User: The target is an antitoxin SocA-like Panacea domain-containing protein from Methanomicrobiales.

Target sequence: MPESGLSFEEEEAIRSKFIAILLSGADRPIKNKINFQKELFLFAKSFPKFFALFEFIPHYYGPYSQSAADSIENHDDYFVSDTKGIYLTAEGKNIAEESLLNEFSTENREKIIISMNIVRSLYDSLTSDELMFLVYKTYDYTEKSDKIDSLLEKKEYLAGRLLKKGVITEKRYRELIED

Starting binder: MDDEDDRRRRARLALDDLMDEADVQFLYRQTLGVDSRSDIRKVFRRLFSRAEKSGIDVKFLRKGLKIFLDWFDEKRR

A model of the two together, with the target as the first chain:
Amino acid sequence: MPESGLSFEEEEAIRSKFIAILLSGADRPIKNKINFQKELFLFAKSFPKFFALFEFIPHYYGPYSQSAADSIENHDDYFVSDTKGIYLTAEGKNIAEESLLNEFSTENREKIIISMNIVRSLYDSLTSDELMFLVYKTYDYTEKSDKIDSLLEKKEYLAGRLLKKGVITEKRYRELIED
Amino acid sequence: MDDEDDRRRRARLALDDLMDEADVQFLYRQTLGVDSRSDIRKVFRRLFSRAEKSGIDVKFLRKGLKIFLDWFDEKRR
């Protein structure tokens, strides 16, 4: 009997736990669906095997995972998506805590908690434009669009805001404003 | 024996197995443009300030700073 493949249900359980972990990184919601997708993308980039489960594609507003969107929509026991943004129910908080305690070695738990905290701390306060600009310039994971052209025309302003907010270094600022 | 039961437990996934090839410093090099220990300290100083306002657990950020400085030193060898 092969143990090689994960069922859809097993993969979905993993996706929903990973999302719950990200959302548990702060008491505040992630602002909106655009920001959620970018913060998840940035969080998952450090963890290639988790990243693969989301199947990110280039989209109008940067990298997009339909499976992540579906996970939010299909697990209203864990997730809320409303005018406040995207955040956890009490059960979602319990799943995140239980997963962190029981499904990771001590060393790997520390890595994922630290990454989770960094992503939420750096990016929660960014506007969608700031976050889309940063992700586009770093990863080029966006469909060509009037939106991206608009962001690029404002590159000095957006990079300046990122620098002022402490999200990037001065070196990165100079890189982001170059053609 | 227990060999088959052990395989089933391993196949029933700890999320731990999905942590293979983790590279947390990737965010710093690609997105933030961090080149030095001073850069790491500057980023974390701002994270600490935000954590106090946002209720994020400062203990994890302190541990994160130490871990990232250690990894940065290892990559420079």

Expert: Every structure and binding effect discussed here is a computational prediction, not a measurement.

User: Do the binder mutations Leu18 to Glu, Met19 to Val and Thr31 to Val help or hinder?

Expert: Neither, really, by prediction, so the starting binder stays the running best. Glu18 loses the target's Ile14, and Val19 its Ile112. Val31 trades a hydrogen bond to target Tyr139 for packing. A new salt bridge from binder Glu21 to target Lys111 may offset the losses.

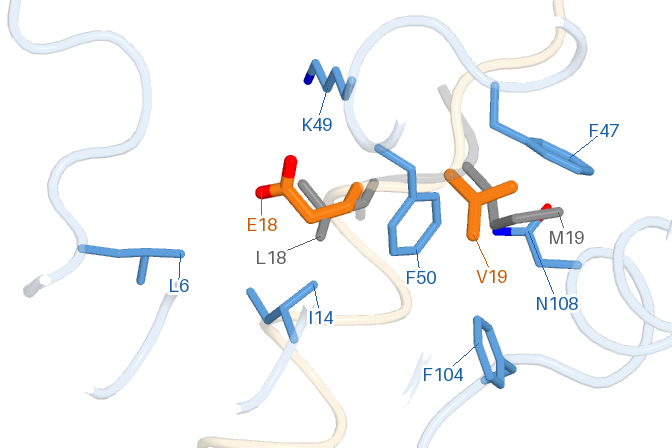
Met19 to Val and Leu18 to Glu, with old side chains gray, new ones orange, and target residues including Phe47 and Phe50 blue. These views use one predicted model apiece and draw its polar contacts as dashes; the description keeps to bonds found in a majority of the models.

User: Does binding rise after Asp3 to Arg, Ala11 to Gly and Arg46 to Val?

Expert: Yes, predicted binding rises, making this the running best. The contacts don't explain it: positions 3 and 11 have no lasting target contact, and Val46 rests against target Gly166 as arginine did.

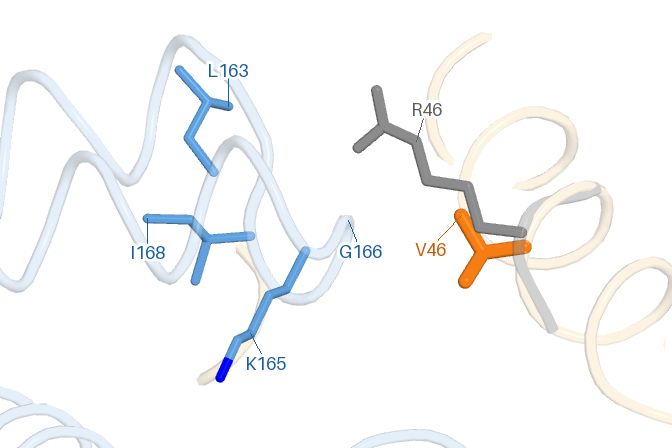
Arg46 to Val beside target Lys165 and Gly166.

User: Is the mutant with Glu21 to Gln, Gly33 to Tyr and Leu47 to Lys a poorer binder?

Expert: Yes, far poorer in prediction, and it is dropped. No reliable bound arrangement emerges. Gly33's backbone had bonded to target Thr169, and Leu47 had covered target Ile118 and Leu122. Bulk in that loop or charge on that greasy patch could be responsible.

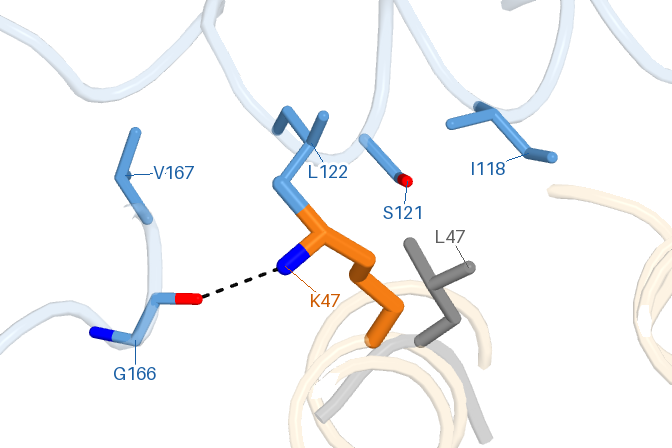
Leu47 to Lys near target Ile118 and Leu122.

User: Say we make Arg7 to Gly, Glu21 to Asp and Val46 to Ile. Gain or loss?

Expert: A predicted loss, so we keep the running best. The mutated positions keep their few contacts, and binder Asp35 slips off target Lys171. The cause is unclear, though glycine can destabilize a helix.

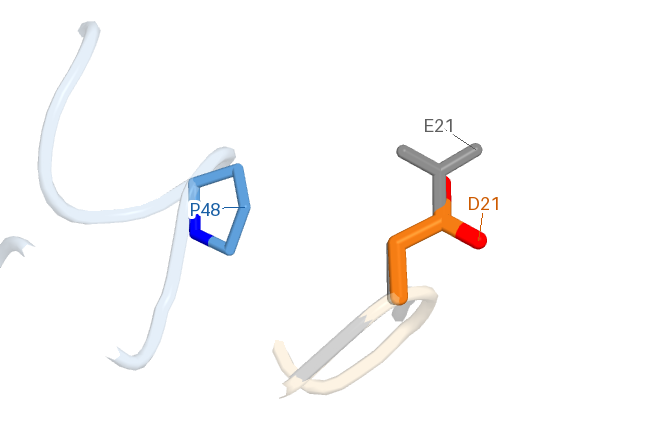
Glu21 to Asp near target Pro48.

User: Do Leu13 to Lys, Leu47 to Lys and Phe68 to Tyr make the binder stickier?

Expert: No, it is modelled as far less sticky and set aside. Position 13 stays out of contact, and Tyr68 keeps target Ile118. Lys47 bonds to target Ser121's backbone but abandons Ile118, while binder Arg50 loses its Ser121 bond. Both Lys47 mutants fare badly, suggesting this hydrophobic patch resists charge.

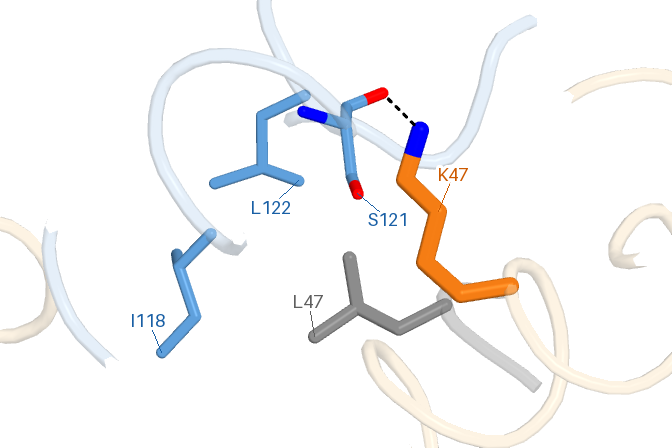
Leu47 to Lys with target Ile118, Ser121 and Leu122.

User: Do Val24 to Ile and Leu32 to His improve complementarity?

Expert: Yes, predicted binding improves, and both carry forward. The longer Ile24 settles against target Phe47 and Lys111, which valine only grazed. His32 keeps leucine's packing on target Val167 and adds hydrogen bonds to its backbone and to Tyr123. A ring that both packs and bonds seems to suit this pocket.

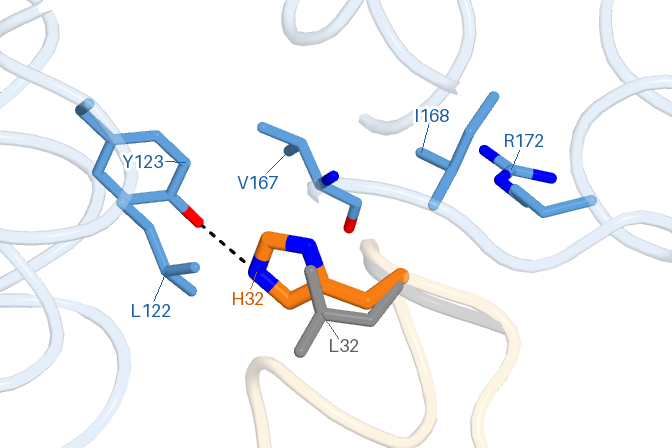
Leu32 to His among target Leu122, Tyr123 and Val167.

User: What is your verdict on Asp17 to Gln with Met19 to Ile?

Expert: A predicted hindrance, so the pair is dropped. Position 17 only brushes target Lys49 either way. Ile19 keeps target Phe47, Phe50 and Phe104 but loses Ile112, perhaps lacking methionine's reach.

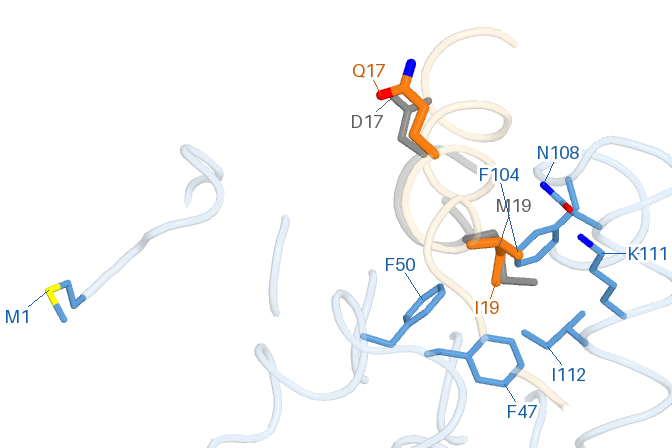
Met19 to Ile and Asp17 to Gln, with target Phe47, Phe50 and Ile112.

User: Does binding rise with Arg12 to Gln, Met19 to Ile and Val43 to Ile?

Expert: No, computed binding falls, and the running best stands. Gln12 stays peripheral, and Ile43 gains target Leu122. Here Ile19 retains Ile112, so reach cannot be the whole story. Binder Ile24 and Leu27 lose target Phe47 and Leu42, respectively, hinting at a shifted helix.

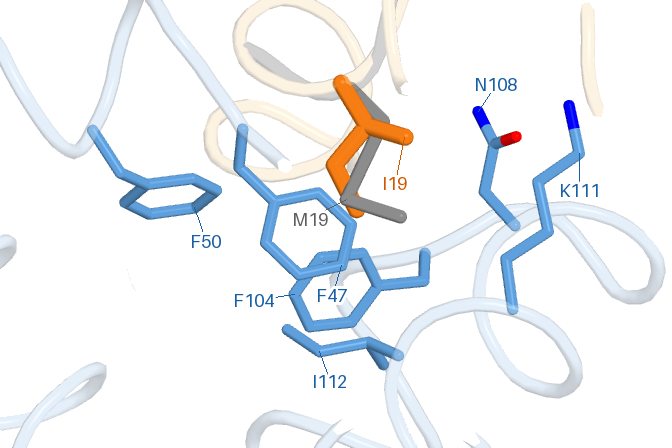
Met19 to Ile amid target Phe47, Phe104 and Ile112.

User: Is the binder poorer with Arg12 to Leu, Asp17 to Glu and Ser54 to Arg?

Expert: Yes, it is predicted to be poorer and is not kept. Positions 12 and 17 remain marginal. Ser54 had hydrogen bonded to target Asp27 and Arg28. Arg54 loses those bonds and brings positive charge close to Arg28, probably repelling it.

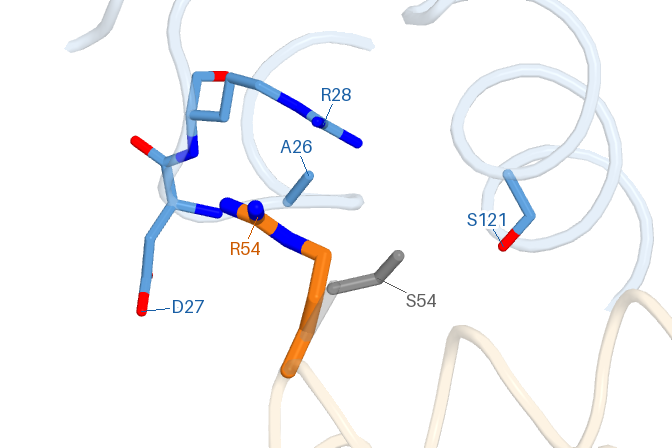
Ser54 to Arg near target Asp27 and Arg28.

User: Suppose we make Leu47 to Thr, Ser54 to Tyr and Lys63 to Arg. Gain or loss?

Expert: A predicted gain, and the new running best. Tyr54 keeps the backbone bond to target Asp27 and lays its uncharged ring against Arg28, Ser121 and Asp124. Thr47 exchanges target Ile118 for Ser121 while keeping Leu122, which binder Val43 and Val46 now also cover. Arg63 preserves the salt bridge to target Glu110. Tyrosine's added surface may matter, but its share isn't isolated.

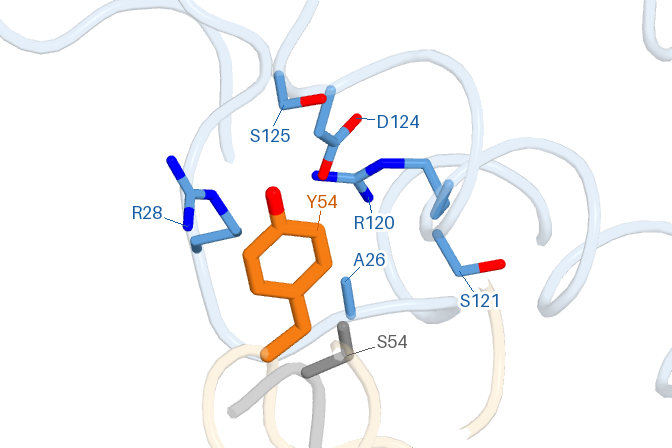
Ser54 to Tyr with target Arg28, Ser121 and Asp124.

User: Is it stickier with Arg12 to Asn, Glu21 to Val and Val34 to Thr?

Expert: No, about equally sticky in prediction, so these aren't adopted. All three positions merely skim the target before and after, which may explain the tolerance.

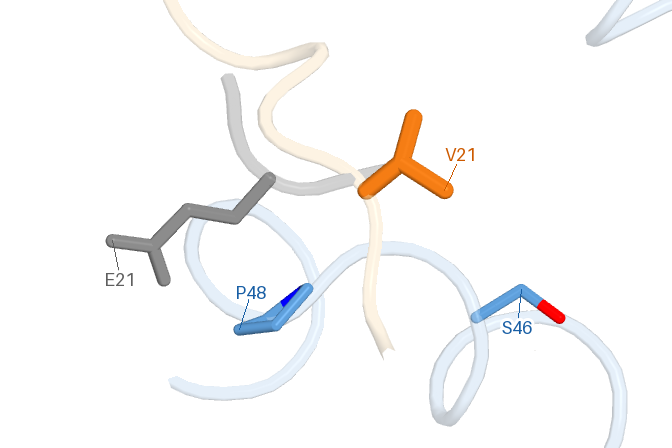
Glu21 to Val beside target Ser46 and Pro48.

User: Do Asp23 to Leu, Leu27 to Asn and Leu61 to Phe improve the fit?

Expert: No, predicted binding worsens sharply, and the mutant is discarded without a trustworthy placement. Asp23 had bonded to target Ser46, while Leu27 and Leu61 had touched target Leu42 and Asn117, respectively. Small, polar asparagine may cover Leu42 poorly, but any of these mutations could be responsible.

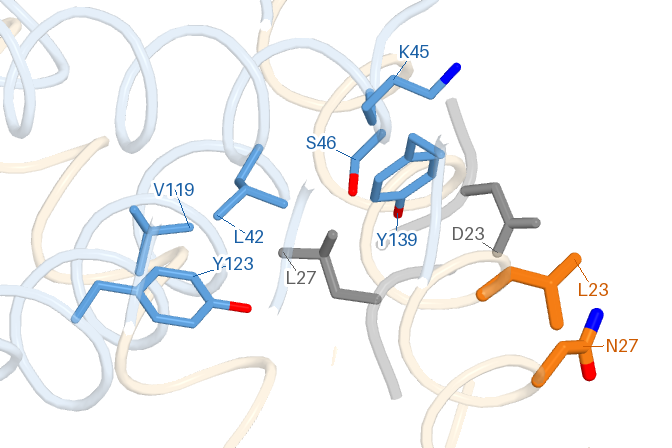
Leu27 to Asn and Asp23 to Leu, overlaid on the earlier design's pose near target Leu42 and Ser46.

User: Help or hindrance: Asp17 to Gln, Leu27 to His and Tyr28 to Phe?

Expert: A predicted help, and all three join the running best. His27 keeps target Leu42, adds packing on Lys45 and Tyr139, and hydrogen bonds to Tyr139 and Leu42's backbone, though binder Thr31 loses its Tyr139 bond. Histidine plausibly offers surface that asparagine lacks. Phe28 still touches target Ile118, and Gln17 remains peripheral.

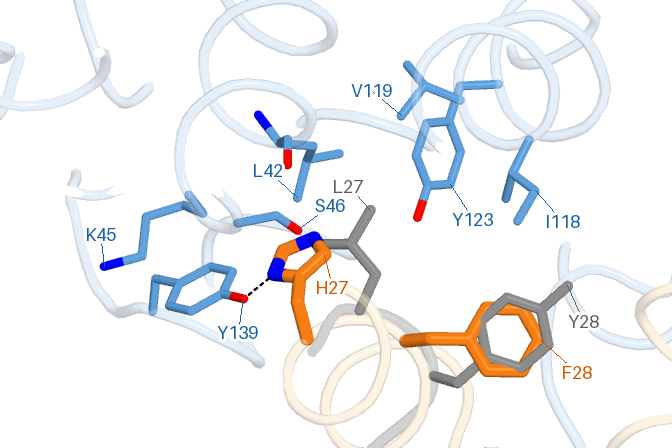
Leu27 to His and Tyr28 to Phe, with target Leu42, Ile118 and Tyr139.

User: Does binding rise after Asp16 to Ser and Glu21 to Ser?

Expert: No, predicted binding stays flat, and the running best is unchanged. Ser16 packs less but preserves aspartate's hydrogen bonds to target Glu103, Ser105 and Asn108, suggesting these matter more than charge. Position 21 stays marginal.

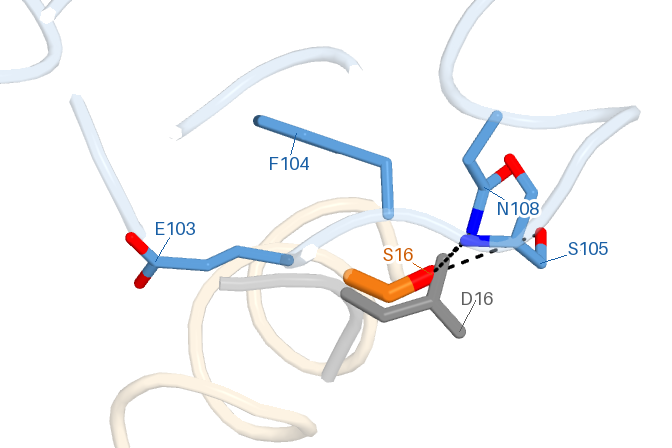
Asp16 to Ser beside target Glu103, Ser105 and Asn108.

User: Do Gln30 to Tyr, Phe60 to Trp and Gly64 to Arg give a poorer binder?

Expert: Yes, a much poorer one by prediction, so they are dropped. Tyr30 adds a bond to target Thr138 and packing on Tyr139, but Trp60 loses target Ile113, and binder Val46 and Thr47 leave target Leu122. Arg64 only grazes target Ile114. The added bulk may unseat these binder helices.

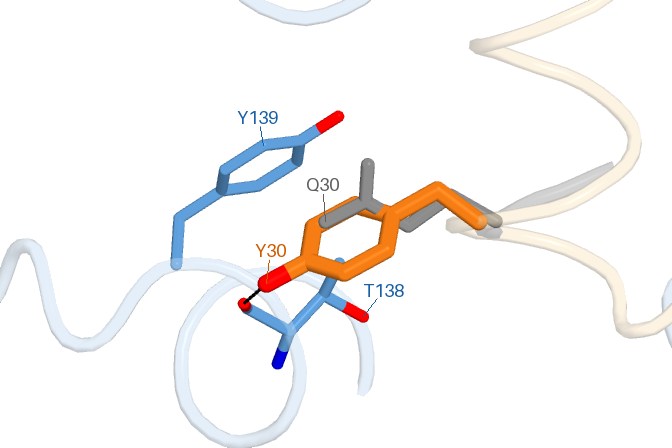
Gln30 to Tyr against target Thr138 and Tyr139.

User: Say we introduce Leu15 to Phe and Ile56 to Ala. Gain or loss?

Expert: A large predicted loss, so neither stays. Phe15 occupies leucine's pocket, lined by target Ile14, Phe50 and Phe104, but it and binder Asp16 lose their backbone bonds to target Glu103, perhaps through crowding. Ala56 no longer reaches target Asn117 and Ser121, and binder Tyr54 loses some packing.

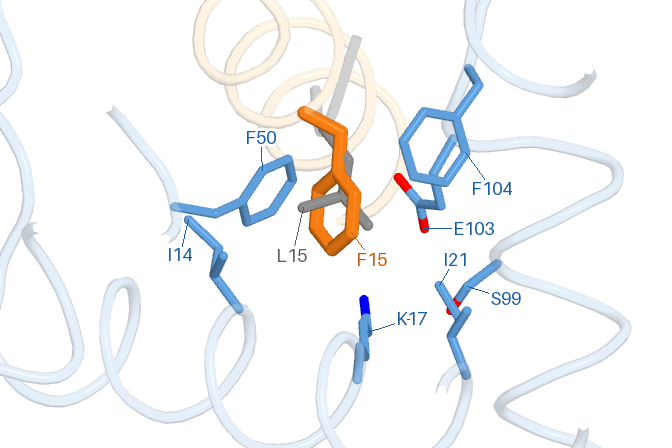
Leu15 to Phe among target Ile14, Phe50 and Phe104.

User: Do Leu15 to Phe, Met19 to Ile and Tyr54 to Gln make it stickier?

Expert: No, it is predicted to be less sticky and is not kept. The backbone bonds to target Glu103 vanish again with Phe15. Ile19 loses target Phe50 and Phe104. Gln54 bonds to target Arg120 and Asp124 but gives up the ring's packing. Each could contribute.

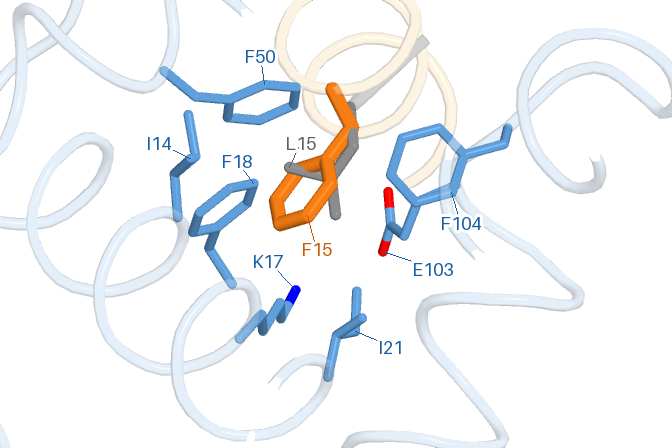
Leu15 to Phe with target Lys17, Glu103 and Phe104.

User: Which design comes out best, and what does this target want?

Expert: The mutant that introduced His27 is best, with predicted binding far above the start and a confidently modelled interface.

Final binder: MDREDDRRRRGRLALDQLMDEADIQFHFRQTHGVDSRSDIRKVFRVTFSRAEKYGIDVKFLRRGLKIFLDWFDEKRR

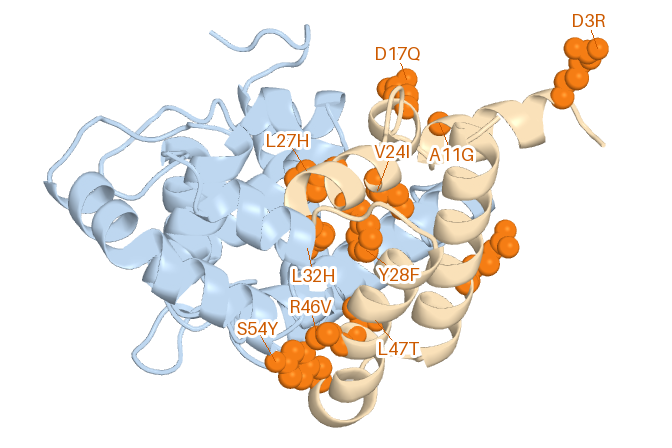
The final complex, with the target pale blue, the binder pale orange and side chains changed from the start as orange spheres.

Although the mutations came in groups, the predictions favor binder Leu15, Met19 and Ile24 on the hydrophobic surface around target Phe47, Phe50 and Phe104, with a small hydrogen-bonding residue at binder position 16. They favor histidines at binder 27 and 32, packing and bonding to target Tyr139 and Tyr123, respectively. They also favor uncharged binder residues at 43, 46 and 47 over target Leu122, Tyr54 against target Arg28, Ile56 and Phe60 along target Asn117 and Ile113, and a positive binder residue at 63 facing target Glu110.

In the binder, the predictions argue against Lys47, Arg54, Phe15 and Ile19, and more tentatively against shrinking positions 27 and 56 or adding bulk at 33 and 60.